One aromatic ring stands out on this patch of the target: a lone phenylalanine on a helix, amid methionines, valines and leucines. Around that mostly nonpolar ground lie a few charged and polar residues that a binder could also use. The target is a histidine kinase from Verrucomicrobiota, and the chain shown may be only one of its domains.

Target: MNRHDTGTSLGLHRPAVEKSPREGIIPDLMTHRVLLVDDETDITELLAYNFRDAGYDVLTAADGMAAVSTAQRWLPEAIVLDLNLPGLDGFAVCEMLRVLPSTRDIPILMLTAFATDQSRRVGLQLGASAYLTKPFSPRDVVVRVTELVSHGKGDADVPA

The binder is a 91-residue minibinder that meets the target mainly through its helices 1 and 3.

Starting binder: MSEEEKEMIKLYKKMLDSIFNIINYQLERLEEKAKKTDDEDFIRRYESSKKKAKKYAKKRKELEEYEDAEELKEKMQKLLEPIVELYLENE

Predicted complex (target, then binder):
């Protein structure tokens, strides 16, 4: 009689760990990019930590022209933009991003210390996608950006 | 003219002022480099950029007399695109 049980052997049907479903070549390997624009280092560090913890790739800019330049070169999938920037304020940055073909469609979440109905309307007229007021929950910022990024993929609408 | 329209016009004119201050600062830095270099391509790019910036400044002055917010926005947007591209080219 031949060998016993050789056909089922065995570890031949269970390859070594080749791909982990949680980290393999699954469509989720693509990292979403977010640009954080604020001249306050404490704020950008706090937000960057939370976005990176949520799986984002993150760049920061501390002034308005650096924001426009970085966005044009890096093409983030979303921008978090503080209104109070030195020199070139956030409204001007938003408008400059909207006039450039390469960046005109990138969703922009504006952060402001003061959210009057007027400033919100102005931002939306200039092409902002959403608004949040300071103080903010960093997790709420990540959630809002994630909703904006997923809107372009046919998911549920993000209310204006 | 509504109050909201007056505020939008004021905002657009402030944006133009800020952007041109930034462009003028960039050109000043480029001029300093042009005085110190033998790079003929750099000097040629600086002179071309200076000429473009003068043209855009003249067009900006024409926009300062507008009192229709929607028309000002449209003309501002057409002026801003080449200005931003000019800045990015010289970064």
């Amino acid at each position: 009689m031949n060998r016993h049980d050789t056909g089922t052997s065995l570890g031949l049907h269970r390859p070594a760990v080749e791909k982990s479903p949680r980290e393999g070549i699954i469509p989720d390997l693509m990292t979403h990019r977010v640009l954080l624009v604020d001249d306050e280092t404490d704020i950008t560090e706090l937000l960057a930590y939370n976005f990176r913890d949520a799986g984002y790739d993150v760049l920061t800019a501390a002034d308005g022209m650096a924001a426009v330049s970085t966005a044009q070169r890096w093409l983030p999938e979303a921008i978090v933009l503080d209104l109070n920037l030195p020199g070139l304020d956030g409204f001007a940055v938003c408008e400059m991003l909207r006039v450039l073909p390469s960046t005109r469609d990138i969703p922009i979440l504006m952060l402001t210390a003061f959210a009057t109905d007027q400033s919100r309307r102005v931002g939306l007229q200039l092409g902002a996608s959403a608004y949040l007021t300071k103080p903010f929950s960093p997790r709420d910022v990540v959630v809002r950006v994630t909703e904006l990024v997923s809107h372009g993929k046919g998911d549920a609408d993000v209310p204006a | 003219m509504s109050e909201e329209e007056k505020e939008m016009i004021k905002l657009y004119k402030k944006m133009l002022d800020s952007i041109f201050n930034i462009i003028n600062y960039q050109l000043e830095r480029l001029e300093e480099k042009a005085k110190k270099t033998d790079d003929e391509d750099f000097i040629r790019r600086y002179e071309s950029s200076k000429k473009k910036a003068k043209k855009y400044a003249k067009k900006r002055k024409e926009l300062e007399e507008y009192e229709d917010a929607e028309e000002l926005k449209e003309k501002m947007q057409k002026l801003l695109e080449p200005i931003v591209e000019l800045y990015l080219e010289n970064e």

All structures and binding effects here are computed predictions; none has been measured in a laboratory.

The phenylalanine is the target's F91. In the starting design, the binder's L11 and M15 pack against it. Nearby, the binder's K14 forms a salt bridge with the target's D89, while Y87 and I22 cover the target's M65. Each variant below changes the best design so far, and its mutations are kept only if predicted affinity rises.

What happens when I22Y, on the binder's helix 1, is paired with E81L on helix 3? Predicted affinity falls, and neither mutation is kept. I22 packs on the target's M65 and L88; Y22 keeps both and adds G87. L81 holds E81's contact with V99 and adds L100. The binder's K14 loses its salt bridge with D89, but the contacts as a whole don't explain the fall.

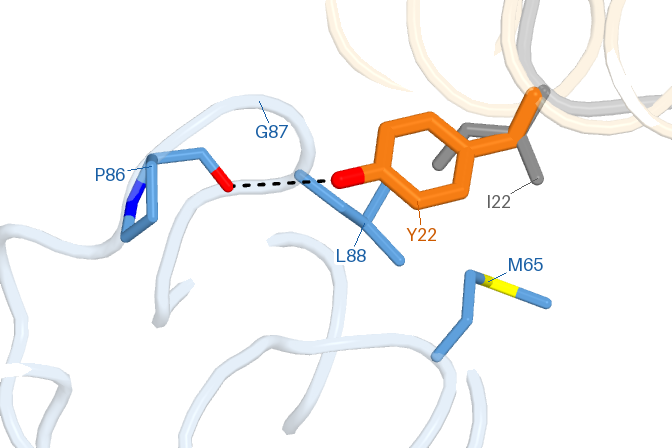
I22Y in the binder, with the old side chain in gray, the new one in orange and the target's M65, P86, G87 and L88 in blue. In every panel, a dashed line is a polar contact in that particular model; some don't hold up in repeat predictions, and the text doesn't count them.

What does S18N do alone on helix 1, replacing a small polar side chain with a larger one? Predicted affinity falls, so S18 stays. S18 only grazes the target's G87 and L88, and N18 is scarcely closer, adding a light touch on D89. Perhaps the added polar group costs something because it finds no hydrogen bond here.

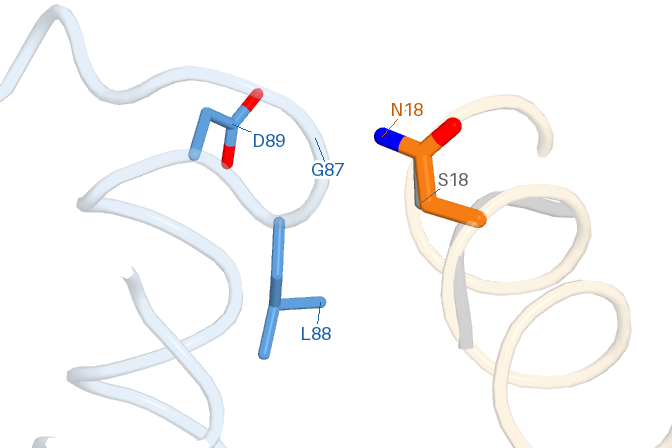
S18N in the binder, near the target's G87, L88 and D89.

On helix 3, how do Q77H and Y87F fare together? This variant's predicted affinity falls too, leaving the best design so far unchanged. H77 keeps Q77's hydrogen bond to the target's E95 and its packing on E95 and V99. F87 still covers M65 and gains M96. The K14 salt bridge with D89 disappears, but with two mutations at once the cause stays open.

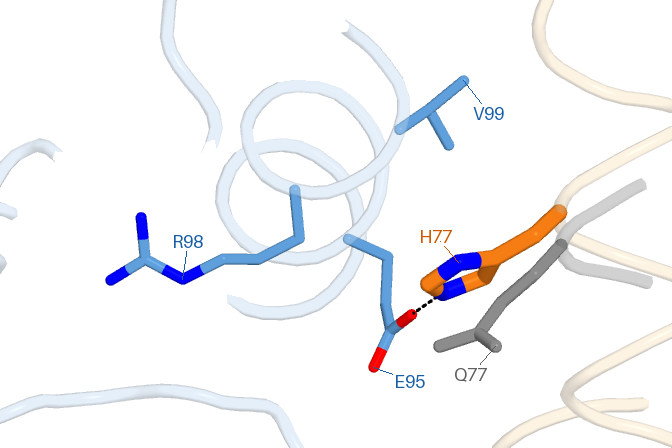
Q77H in the binder, beside the target's E95, R98 and V99.

What if Y87 becomes leucine instead, in the single mutation Y87L? Predicted affinity rises, and L87 joins the best design so far. Both side chains pack on the target's M65, and the neighboring L88 now reaches V68 as well. Leucine, lacking tyrosine's hydroxyl, may simply suit this nonpolar spot better. The gain comes even though K14 again loses its salt bridge with D89.

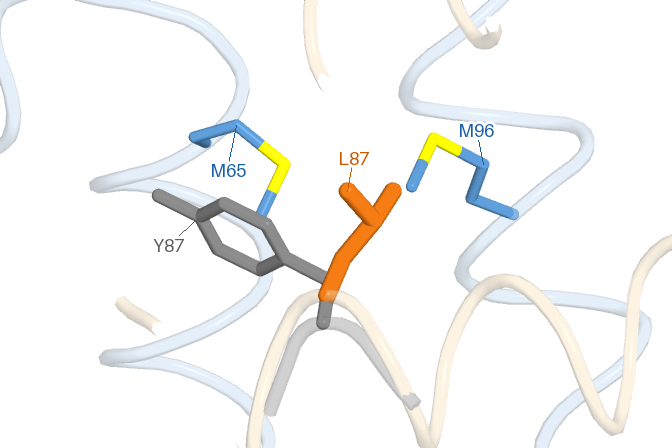
Y87L in the binder, with the target's M65 and M96.

How does the design respond to K73N, L80I and L87M on helix 3, plus E91F in the loop after it? Predicted affinity falls steeply, and all four are dropped. Before the change, K73 hydrogen-bonds to the backbone of the target's Q125, L80 packs on V99, L87 on M65, and E91 hydrogen-bonds to S69. The variant has no reliably predicted placement, so no new contacts can be read and no single mutation can be blamed.

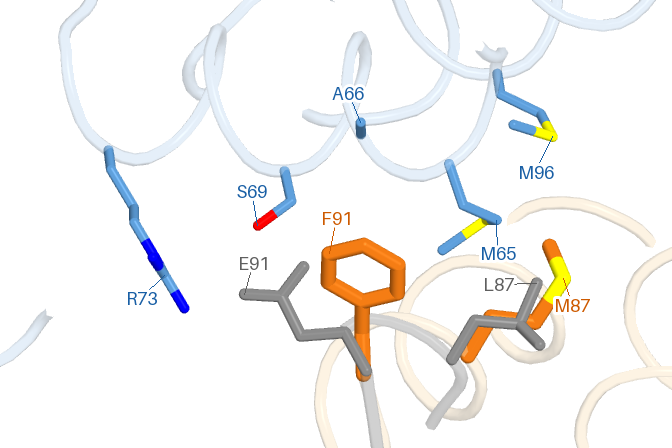
E91F and L87M in the binder, around the target's M65, A66, S69, R73 and M96.

And K14R on helix 1, combined with Q77F, L80R and E81A on helix 3? Again there is a steep drop in predicted affinity, and the best design so far stands. In it, K14 only brushes the target's D89, Q77 hydrogen-bonds to E95, and Q77, L80 and E81 all pack on V99. The variant's pose can't be trusted. One plausible cost is L80R, which brings a charge to a nonpolar contact.

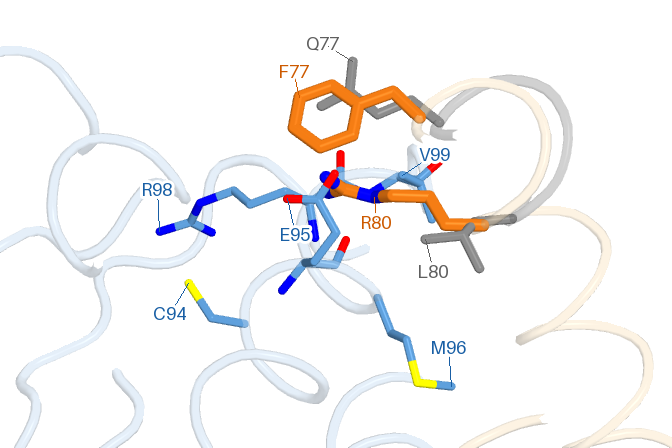
Q77F and L80R in the binder, laid onto the earlier design's pose near the target's C94, E95, M96, R98 and V99.

Consider Y12H on helix 1 with E81R, L87F and L88F on helix 3: where does that lead? Predicted affinity falls far, and none of the four is kept. The original Y12 packs on the target's L126, E81 on V99, L87 on M65, and L88 on V68, S69 and Q72. No dependable pose replaces these contacts. Two bulky rings side by side may be hard to fit, though the other mutations could matter as much.

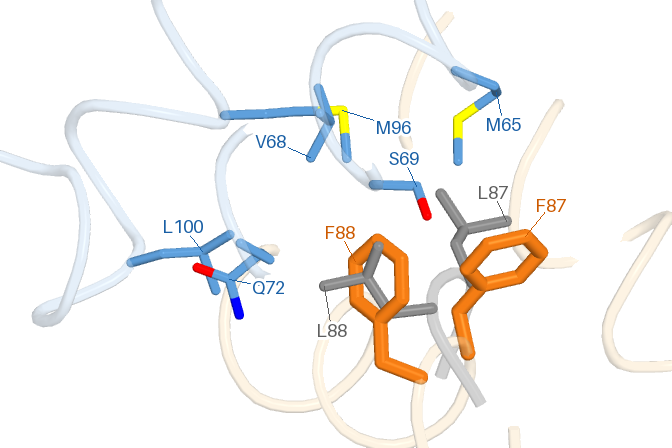
L87F and L88F in the binder, facing the target's M65, V68, S69, Q72, M96 and L100.

Does M8L matter, near the start of helix 1? Predicted affinity hardly moves, so M8 remains. Either side chain packs on the target's V122. Both are nonpolar and similar in size, which probably explains the indifference.

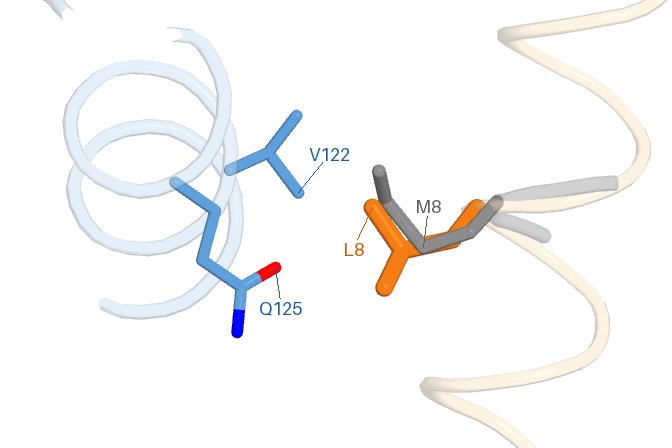
M8L in the binder, beside the target's V122 and Q125.

What does E81Y bring, trading a charge for an aromatic ring on helix 3? Predicted affinity stays about level, and E81 is retained. E81 packs on the target's V99; Y81 does too, and reaches L100 and P101. The wider contact yields no clear predicted benefit, and the contacts don't say why.

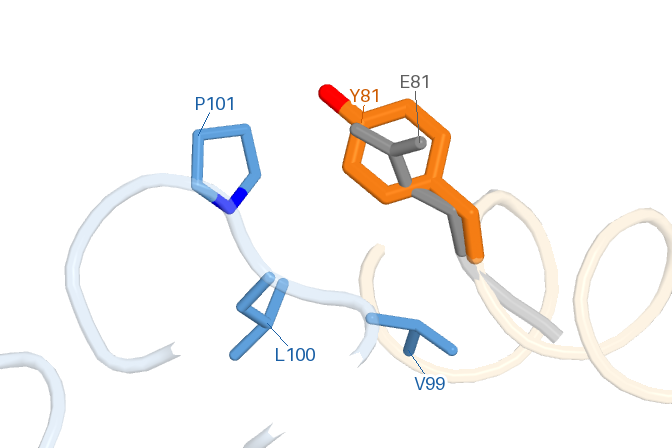
E81Y in the binder, with the target's V99, L100 and P101.

How do two trimmed side chains, I19V on helix 1 and E91A in the loop, affect the design? Predicted affinity falls, and both are set aside. I19 packs on the target's M96, whereas V19 merely grazes L88. E91's hydrogen bond to S69 is gone, as A91 has no lasting contact. Lost contact is a likely reason, but the two mutations can't be separated.

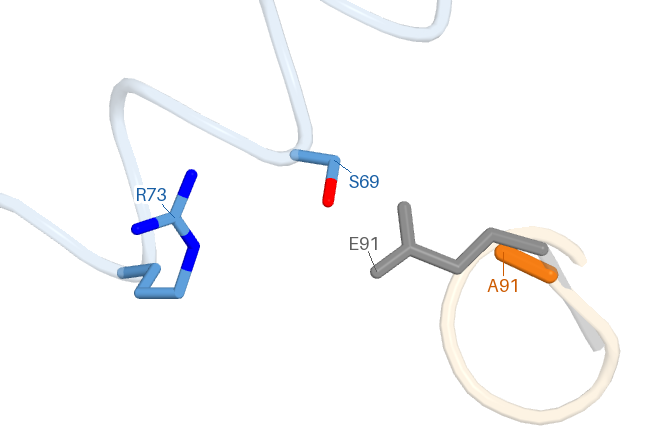
E91A in the binder, near the target's S69 and R73.

What follows from E7Q, L11A and Y12E on helix 1 together with Q77H on helix 3? Predicted affinity drops sharply, and the best design so far is unchanged. The whole binder shifts. E7's light touch on the target's Q118 is lost, while L11's light contacts with F91, V122 and L126 give way to A11 packing on Q118. E12 still meets L126 and adds Q125; H77 keeps its hydrogen bond to E95. Elsewhere, M15 loses A92, I19 loses M96 and I22 loses M65. Putting a charge at position 12, against L126, may contribute.

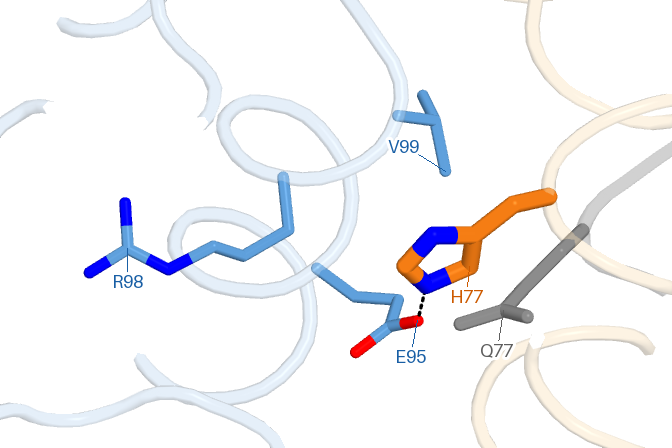
Q77H in the binder, beside the target's E95, R98 and V99.

Now take four mutations on helix 3: K73R, Q77R, L80F and E81D. What is their combined effect? Predicted affinity falls a long way, and all are discarded. They replace K73's hydrogen bond to the backbone of the target's Q125, Q77's hydrogen bond to E95, and packing on V99 by Q77, L80 and E81. The new arrangement has no credible pose, so the cause can't be traced to one position.

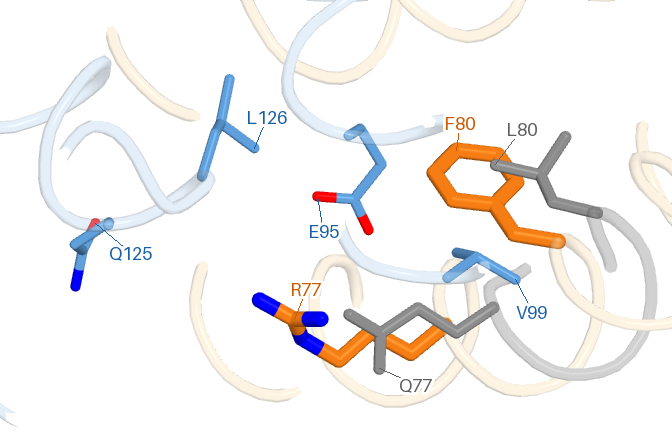
Q77R and L80F in the binder, near the target's E95, V99, Q125 and L126.

What happens when S18N and I22Y, two positions on helix 1, change together? Predicted affinity rises, and both enter the best design so far. N18 now hydrogen-bonds to the backbone of the target's G87 and D89, where S18 only grazed G87 and L88. Y22 keeps M65 and L88 and adds G87. The new hydrogen bonds may pay for asparagine's polarity, but this variant can't show how much each mutation gives.

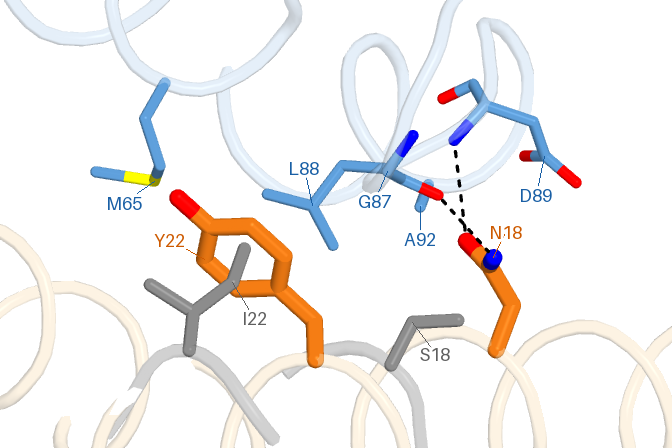
S18N and I22Y in the binder, around the target's M65, G87, L88, D89 and A92.

How does the design take E4R on helix 1 with Q77E, V84Q and L87Q on helix 3? Predicted affinity plunges, and none is carried forward. Beforehand, E4 lightly touches the target's R121, Q77 hydrogen-bonds to E95, V84 packs on M96 and L100, and L87 on M65. No pose can be relied on afterward. Polar side chains at 84 and 87 suit such nonpolar neighbors poorly, which may be part of the cause.

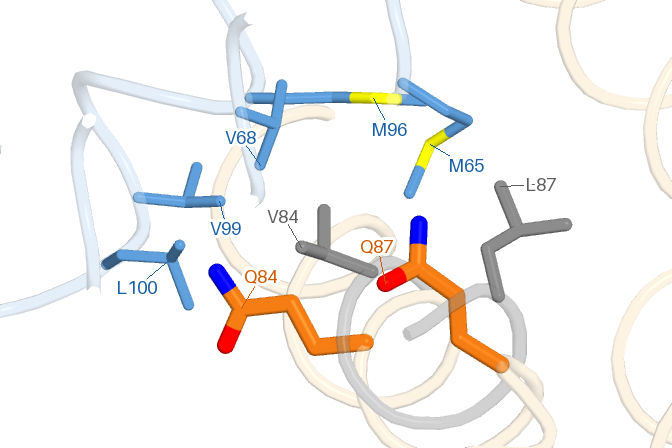
V84Q and L87Q in the binder, laid onto the earlier design's pose by the target's M65, V68, M96, V99 and L100.

And E7D, L80M, L88K and E91R, spread over helix 1, helix 3 and the loop? Predicted affinity falls, and the best design so far holds. Several contacts actually grow: D7 hydrogen-bonds to the target's Q118, M80 adds M96, and R91 adds M65 while keeping the hydrogen bond to S69. L88, however, gives up its packing on M65 and S69, and K88 hydrogen-bonds to Q72 instead. That exchange of nonpolar contact for a charge may outweigh the gains.

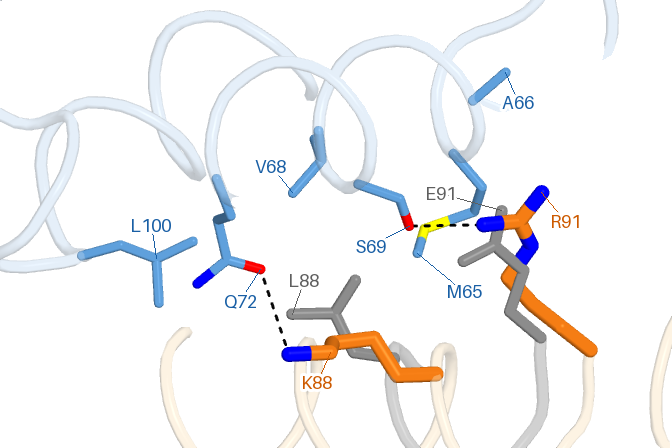
L88K and E91R in the binder, with the target's M65, A66, V68, S69, Q72 and L100.

What is the result of L11A, M15V and I19V on helix 1 with E81L on helix 3? Predicted affinity rises, and all four are kept. A11 still packs on the target's V122, and V15 still packs on F91, A92, E95 and L126. V19 loosens its hold, losing M96 and only brushing L88 and A92. L81 keeps V99 and adds L100, which L88 also reaches, and E7 gains a hydrogen bond to Q118. Nonpolar L81 suits its neighbors, but the credit can't be divided among the four.

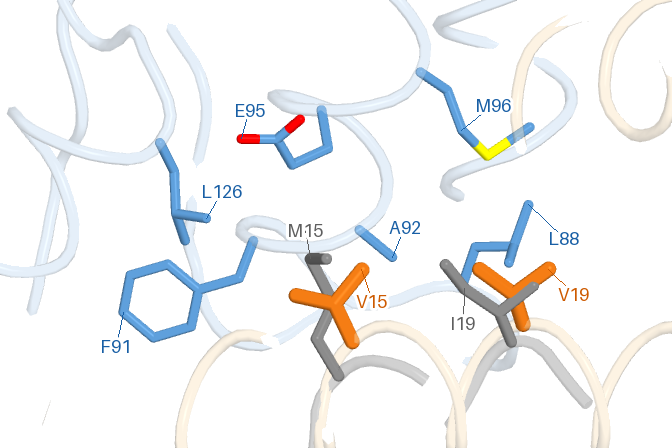
M15V and I19V in the binder, facing the target's L88, F91, A92, E95, M96 and L126.

How do A11R on helix 1 and L80K, V84L and L88I on helix 3 change things? Predicted affinity falls heavily, and all are rejected. The residues replaced have settled contacts: A11 on the target's V122, L80 on V99, V84 on M96 and L100, and L88 on M65, V68, S69 and L100. The variant has no convincing pose. Charges at 11 and 80, both facing valines, are plausible culprits.

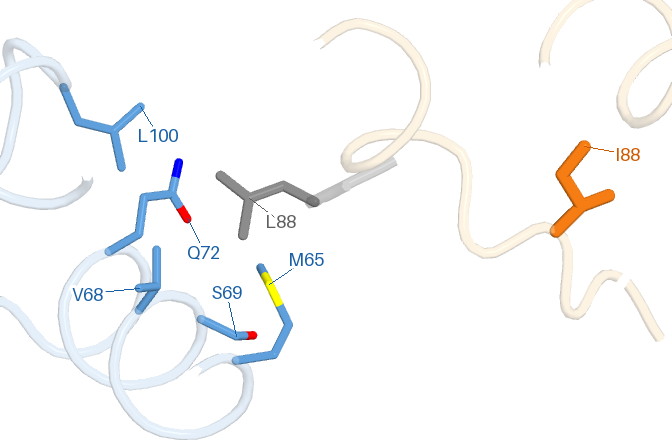
L88I in the binder, laid onto the earlier design's pose by the target's M65, V68, S69, Q72 and L100.

The overall best is therefore the design carrying L11A, M15V, S18N, I19V, I22Y, E81L and Y87L, with predicted affinity far above the starting design's.

Final binder: MSEEEKEMIKAYKKVLDNVFNYINYQLERLEEKAKKTDDEDFIRRYESSKKKAKKYAKKRKELEEYEDAEELKEKMQKLLLPIVELLLENE

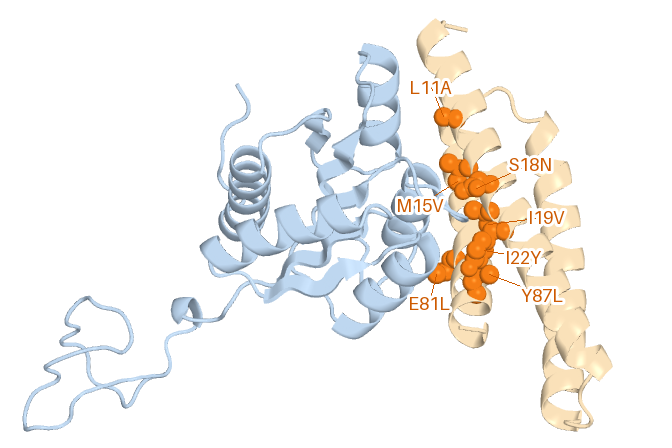
The whole final complex, with the target in pale blue, the binder in pale orange and the side chains that differ from the start as orange spheres.

What, then, does this target want from a binder? The predictions favor a nonpolar face on helix 3: L80 on the target's V99, V84 on M96 and L100, L87 on M65, and L88 across M65, V68, S69 and L100. Only Y87L was tested alone there; every other replacement at these four positions came in a group that fell. Position 81 is more tolerant: tyrosine is neutral, and leucine appears in one variant that rises and one that falls.

On helix 1, small or medium nonpolar side chains serve at 11 and 15, near V122 and F91, and Y12 covers L126. At 18 and 22, asparagine and tyrosine are best treated as a pair, since S18N alone is predicted to hurt.

Polar side chains earn their place where they have a partner: N18 with the backbone of G87 and D89, K73 with the backbone of Q125, and Q77 with E95. Replacements at 73 and 77 appear only in variants that fall, always in company. The salt bridge from K14 to D89 looks dispensable, since Y87L gains without it. What the predictions advise against, with less certainty because the mutations came in groups, is placing charges against the target's valines, leucines and methionines, or replacing several helix 3 contacts at once.